# Fitting an antibody to a nucleotidyl transferase surface

The surface this antibody covers is a patchwork of helices, strands and loops, where exposed aromatic rings and greasy side chains lie among charged ones. It belongs to a bacterial polymerase nucleotidyl transferase domain-containing protein, and the binder is an Fv, a pair of heavy-chain and light-chain variable domains.

Target sequence: MRKEEVLALLRSRWPELCALGVAELYLFGSLARGEARPRSDVDLLVAFATPPGFEGYWRVKEFLESLLGRPVDLVMKGALKPWAVSEVLGEAVRVA

Starting antibody: VH: EVTLKESGPALVKPTQTLTLTCTFSGFSALDSKVNPGWIRQPPGKALEWLANISWFAYKDYNPSLKNRLTISKDTSKNQVVLTMTNMDPVDTATYYCARIKFYRIDVWGQGTMVTVSS VL: DIQMTQSPSSLSASVGDRVTITCLASEDIMRELAWYQQKPGKAPKLLIYAFGNKPSGVPSRFSGSGSGTDYTLTISSLQPEDFATYYCQQPRYDPITFGGGTKVEIK

Predicted starting complex, target first:
Amino acid sequence: MRKEEVLALLRSRWPELCALGVAELYLFGSLARGEARPRSDVDLLVAFATPPGFEGYWRVKEFLESLLGRPVDLVMKGALKPWAVSEVLGEAVRVA
Amino acid sequence: EVTLKESGPALVKPTQTLTLTCTFSGFSALDSKVNPGWIRQPPGKALEWLANISWFAYKDYNPSLKNRLTISKDTSKNQVVLTMTNMDPVDTATYYCARIKFYRIDVWGQGTMVTVSS
Amino acid sequence: DIQMTQSPSSLSASVGDRVTITCLASEDIMRELAWYQQKPGKAPKLLIYAFGNKPSGVPSRFSGSGSGTDYTLTISSLQPEDFATYYCQQPRYDPITFGGGTKVEIK
């Protein structure tokens, strides 16, 4: 799946992602750089409007994997060290 | 396929400096979501993280060993190098190269046993 | 440093048993806990990471759960290839730290 296709799918379902508690979503990694292999995981950085429970994280992850038809590496923005956030956002494409 | 291979001496004497090289393939040292690094395991004991280096050469060191460790990378050779000074018999361990991705170590090298003895 | 305390340090179990291994962190690690399997003479292998994620190829019988400071690895029906030492690990705070390990043996 190409970068533009992933972004279009995610943006089309943005209201549902918001209903699940998502405040920010970013595409990063090989797919954002246009270097993805056919079976690459989709790397997504997420910030929730309020801290999710374990269940809240998994509901978003399962929703995204069902939508995209492939594994999602769902990384919480608040869980990254400050320098890692800066590095990821430097290559990331904001979904919405 | 992602691979990591450690190389270096199997035996060093106390006070000597250890230099280990990790050669990796299937990913770039410039990959923004992974940090090549080093972990050791003394025989029969727990794993201990030593250091890692980010895609922009940001270096993290175990604070208890920081004054003895230097990590660097050679992106042209896809290599990461660890130097550890003033080796002691307590530093005898298997040294693993590792690929660290945010919350996890997703690929490990086979490990290289380093014995520190007279 | 965050101390990771595993229990038990060893256990004996039969094929088909349900096995549960506990990992306690000295501080809240926000579900950012990984589990590794290590067989003698081999490098560790990642089984579970943050929020109970499993890499591709990890059997469904392995699951991770927990929050705050208390975490568990469960093997729902032990198989012959599961006899190994298991380590937990937190990546949240520097330095990255590991538990002391739990050796699972056949008896």

Every structure and outcome here is computed, and none is measured. Numbering runs sequentially along each chain, without an antibody numbering scheme. Each variant is built on the best design so far, the baseline, and compared with it.

## The heavy-chain CDR3 loop

What do you think: does heavy-chain Y103->W push predicted affinity up or down? Down, a long way. The tyrosine rests against target V75 and A79 and hydrogen-bonds to the backbone of M76. With tryptophan the complex cannot be modelled reliably, so we can only infer that the larger ring fits poorly. Tyrosine stays.

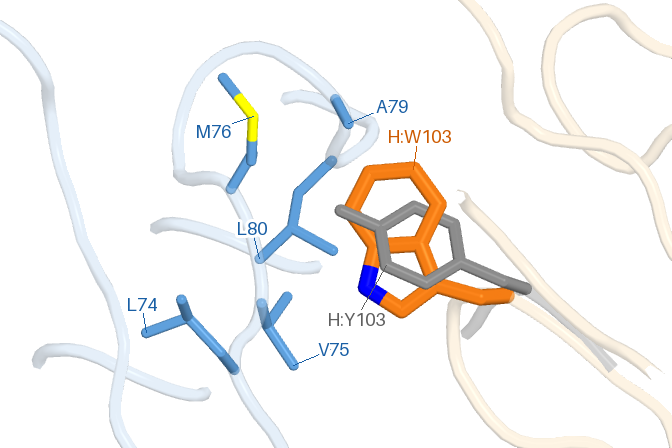
Heavy-chain Y103->W, overlaid on the baseline pose, with the old side chain gray, the new one orange and target residues including V75, M76 and A79 blue. Dashes in these pictures mark polar contacts in a single prediction; some don't hold up in repeat predictions, and the text doesn't count them.

## The light-chain CDR2 and CDR3 loops

Does light-chain N53->S leave modelled binding better or worse than the baseline? Far worse. Asparagine hydrogen-bonds to Y57 and K61 on a target helix and lies against W58 and K61. The variant has no dependable placement, but serine is probably too short to reach the same partners, polar though it is.

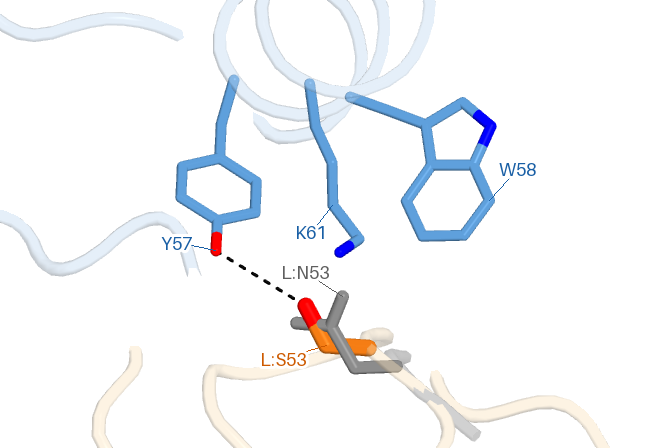
Light-chain N53->S beside target Y57, W58 and K61.

Should we expect light-chain G52->D to boost binding? No, expect a steep decline. Glycine only grazes target F54 and W58, and where aspartate would sit is uncertain. A charge beside those rings may be costly, or the loop may need glycine's backbone freedom. A residue can touch little and still matter.

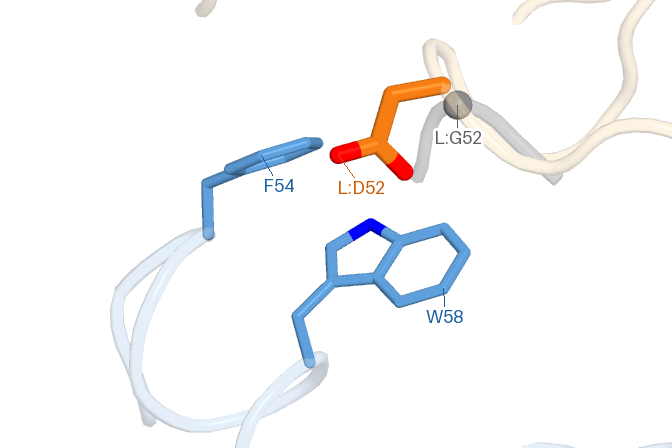
Light-chain G52->D, overlaid on the baseline pose near target F54 and W58.

Does light-chain F51->A undermine what the baseline does well? Yes, severely, the prediction says. Phenylalanine nestles among target F54, Y57 and M76, while its backbone hydrogen-bonds to W58. No trustworthy arrangement emerges for alanine, whose methyl group presumably leaves this hydrophobic patch uncovered.

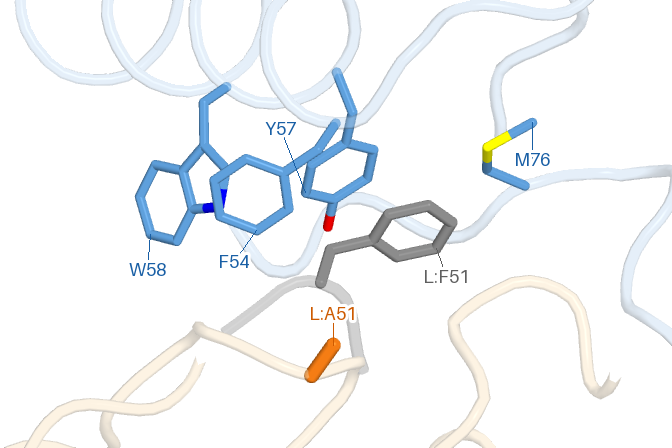
Light-chain F51->A, overlaid on the baseline pose among target F54, Y57, W58 and M76.

Which way would you say light-chain R92->Y moves predicted affinity? Down. Arginine hydrogen-bonds to the backbone of target G78. The tyrosine's contacts cannot be established, though a stiff ring may struggle to reach where a flexible arginine can.

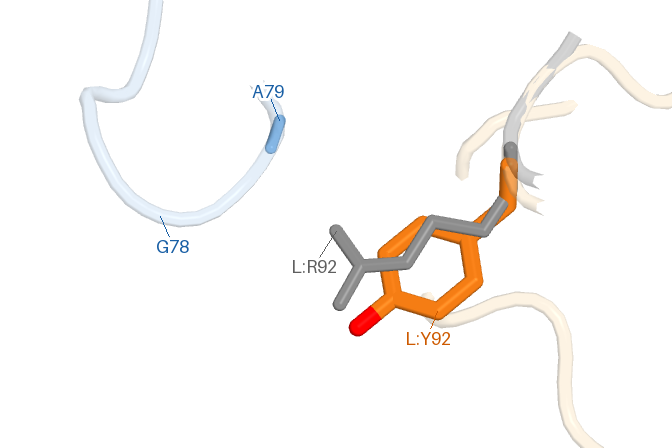
Light-chain R92->Y beside target G78 and A79.

Now take light-chain F51->A, G52->D and N53->Y together: is computed binding better or worse? Much worse. The original stretch covers target F54, Y57, W58, K61 and M76, and the variant finds no convincing position. We cannot divide the blame, but F51->A and G52->D are each damaging alone, and tyrosine at 53 does not rescue them. The starting design remains the baseline.

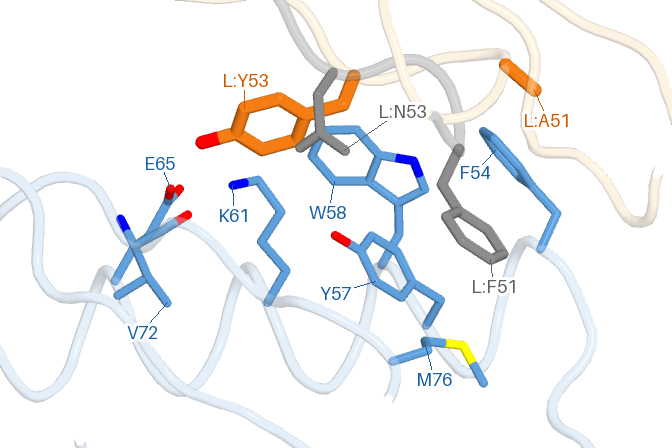
Light-chain N53->Y and F51->A, overlaid on the baseline pose near target F54, Y57, W58, K61 and M76.

## The heavy-chain CDR1 and CDR2 loops

Would you expect a boost from heavy-chain S32->W? No, a large drop is predicted. Serine hydrogen-bonds to target R33 and E91. The variant's geometry is unresolved, but a bulky indole seems a poor replacement for a small hydroxyl between charged side chains.

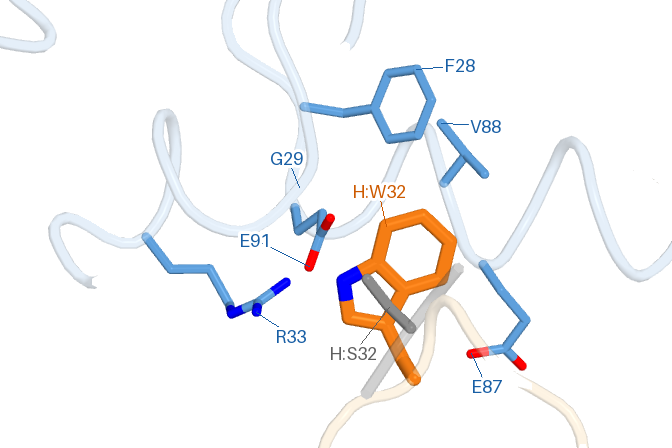
Heavy-chain S32->W, overlaid on the baseline pose near target R33, E87 and E91.

Does heavy-chain W55->V undercut the baseline's modelled binding? No, it builds on it, and this variant becomes the baseline. Tryptophan presses against target E87, whereas valine only brushes it.

Elsewhere, heavy-chain S54 gains a hydrogen bond to target E87, heavy-chain D31 forms a salt bridge with target R33, and light-chain F51 reaches target P52. Heavy-chain Y103 loses its hydrogen bond to the target's M76 backbone. Removing bulk may let the whole antibody settle differently.

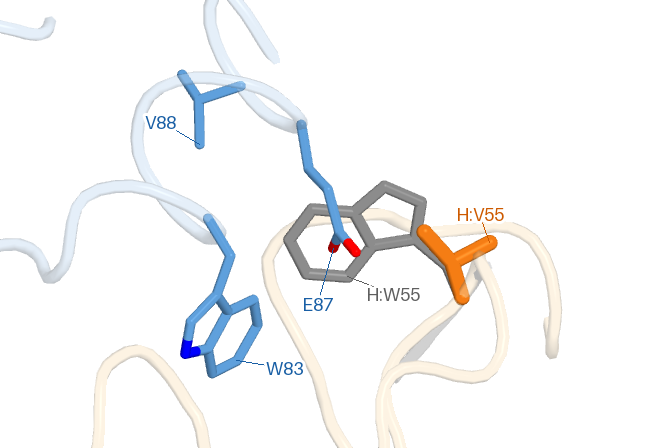
Heavy-chain W55->V beside target W83, E87 and V88.

## Contacts across both chains

Do heavy-chain F56->Y and Y103->S, combined with light-chain F51->A, send predicted affinity up or down? Sharply down. In the baseline, heavy-chain F56 leans on target E87, heavy-chain Y103 now just skims target K81, and light-chain F51 spreads over target P52, G53, F54, Y57 and M76. The new contacts cannot be read with confidence. F51->A is the natural suspect, given its earlier effect alone.

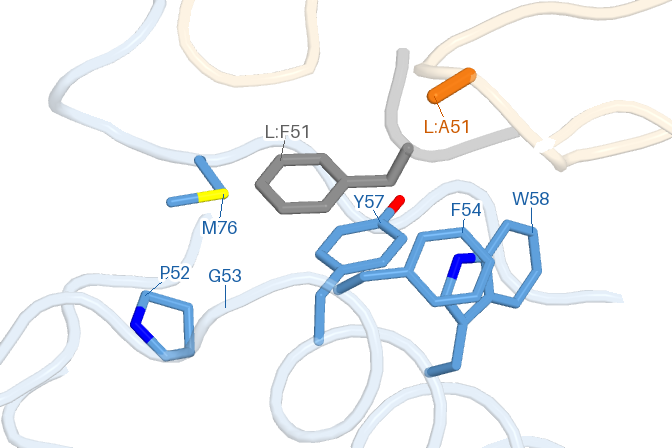
Light-chain F51->A among target P52, G53, F54, Y57, W58 and M76.

Tell me, is binding predicted to be better or worse with heavy-chain S32->M? Worse. Serine here touches target E87 and hydrogen-bonds to E91. Methionine touches both without that bond, and the salt bridge from heavy-chain D31 to target R33 disappears. Together with the tryptophan result, this suggests that a small polar residue suits the site.

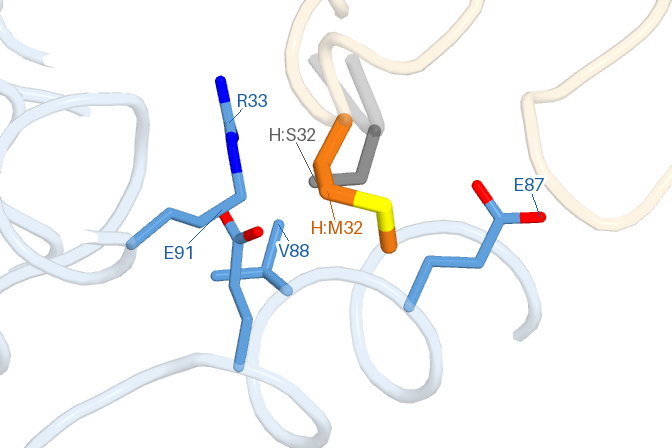
Heavy-chain S32->M beside target R33, E87, V88 and E91.

Should heavy-chain Y103->S, on its own, boost binding? No, expect essentially no change. Tyrosine's marginal contact with target K81 gives way to a serine with no lasting partner, so the ring appears dispensable in this setting. The baseline stays as it is.

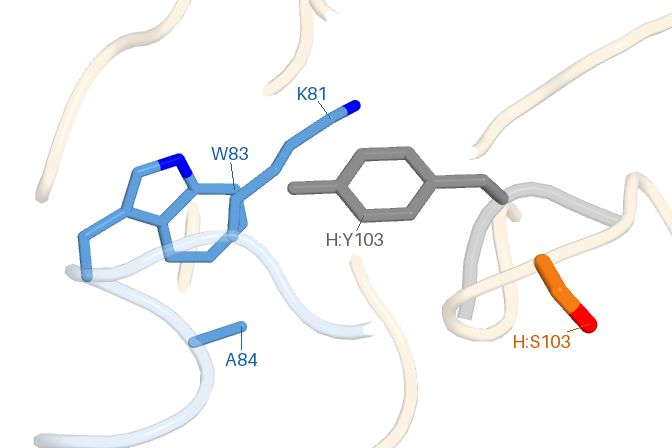
Heavy-chain Y103->S near target K81, W83 and A84.

Does heavy-chain Y103->R undermine the baseline? Yes, predicted binding falls heavily. Arginine yields no reliable structure, but it might bring positive charge close to target K81, which tyrosine skims. Along with the tryptophan result, this hints that the position tolerates shrinking better than added length or bulk.

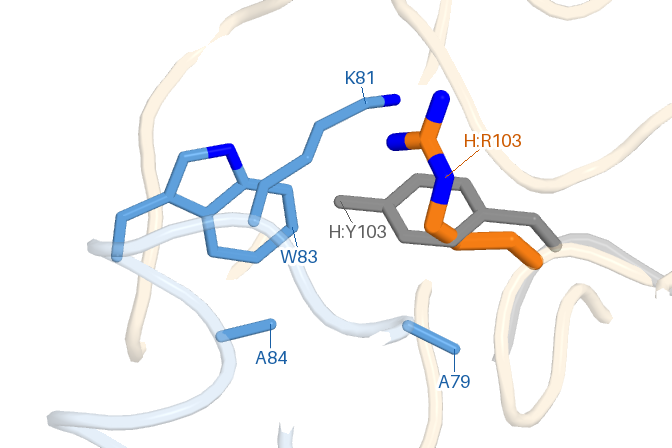
Heavy-chain Y103->R, overlaid on the baseline pose near target A79, K81 and W83.

## The light-chain CDR1 loop

What is your guess for light-chain R31->F: does computed affinity rise or fall? It rises, and the substitution is carried forward. Arginine lies against target G53 and F54 and hydrogen-bonds to the backbone of P52. Phenylalanine keeps the packing and gives up the bond.

Light-chain F51 also loses touch with target P52 and G53, and a salt bridge between heavy-chain D60 and target K81 goes. These losses do not explain the gain, although an aromatic ring may suit the neighbourhood of target F54 better than a charge does.

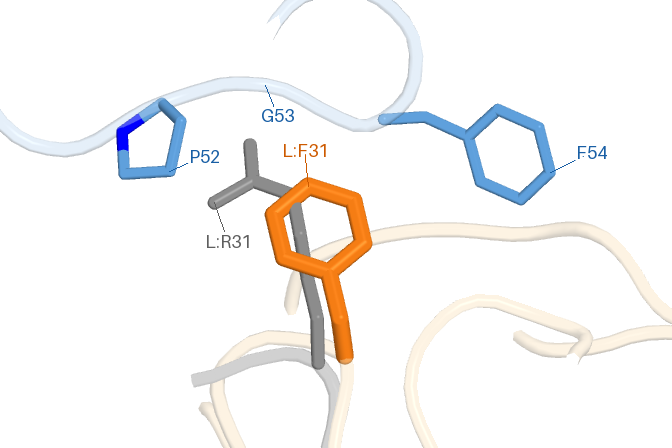
Light-chain R31->F beside target P52, G53 and F54.

## The heavy-chain face

Does heavy-chain F56->K leave modelled binding better or worse? Better, and lysine joins the baseline. Both side chains rest against target E87, and heavy-chain D60 regains its salt bridge with target K81. A positive charge near glutamate plausibly helps, though the lysine itself shows no salt bridge.

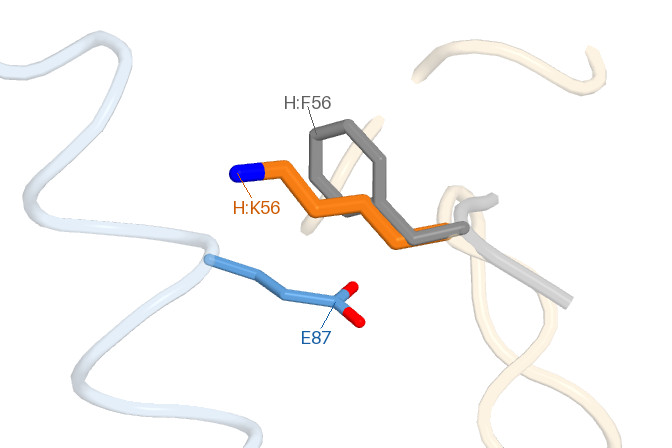
Heavy-chain F56->K beside target E87.

Should we expect heavy-chain L30->D, N35->P and Y103->A together to boost binding? Yes, a boost is predicted, and all three are kept. Position 30 has no stable target contact before or after. Proline gives up asparagine's contact with target W83, and alanine gives up the one tyrosine now makes with target V75.

Heavy-chain D60 gains a hydrogen bond to target W83, while heavy-chain K33 loses its packing and salt bridge with target D43. The contacts offer no clear explanation. Altered loop shape is possible, but no single substitution can take the credit.

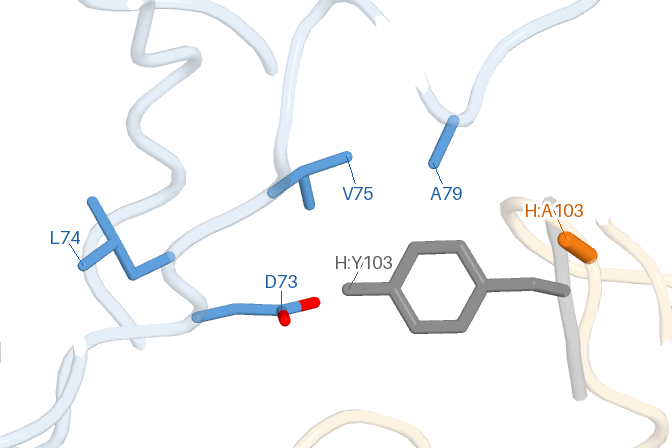
Heavy-chain Y103->A near target D73, L74, V75 and A79.

## The whole interface

The best design overall carries heavy-chain L30->D, N35->P, W55->V, F56->K and Y103->A with light-chain R31->F. Its predicted binding is far better than the starting antibody's.

Final sequence: VH: EVTLKESGPALVKPTQTLTLTCTFSGFSADDSKVPPGWIRQPPGKALEWLANISVKAYKDYNPSLKNRLTISKDTSKNQVVLTMTNMDPVDTATYYCARIKFARIDVWGQGTMVTVSS VL: DIQMTQSPSSLSASVGDRVTITCLASEDIMFELAWYQQKPGKAPKLLIYAFGNKPSGVPSRFSGSGSGTDYTLTISSLQPEDFATYYCQQPRYDPITFGGGTKVEIK

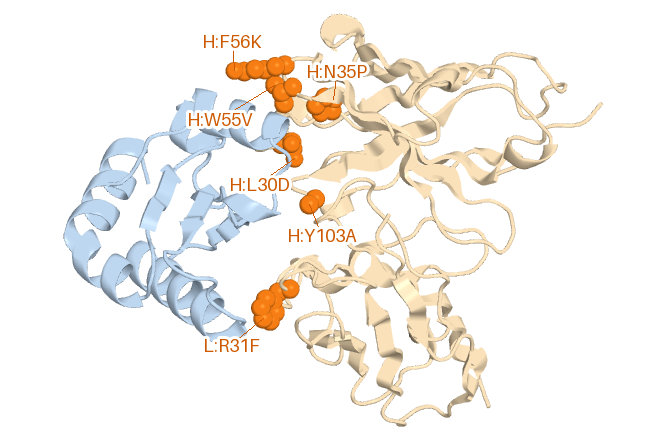
The final complex, with the target pale blue, the binder pale orange and side chains that differ from the start as orange spheres.

So what does this target want? On the light chain, the predictions favor phenylalanines at 31 and 51 around target F54, glycine at 52, and asparagine at 53 to hydrogen-bond with target Y57 and K61. Light-chain R92 supplies a bond to the backbone of target G78.

On the heavy chain, they favor a small polar residue at 32, and compact valine at 55 with lysine at 56 near target E87. Other contacts are present but untested by substitution: heavy-chain F102 covers target F28, V75 and L80, and heavy-chain S54, Y58 and D60 gather around target W83. Salt bridges join heavy-chain R104 to target D73, and heavy-chain D60 and light-chain D94 to target K81.

The predictions argue against trimming light-chain F51 or N53, putting aspartate at light-chain 52 or tyrosine at 92, enlarging heavy-chain S32, and placing tryptophan or arginine at heavy-chain 103, where a small side chain appears sufficient once valine occupies 55.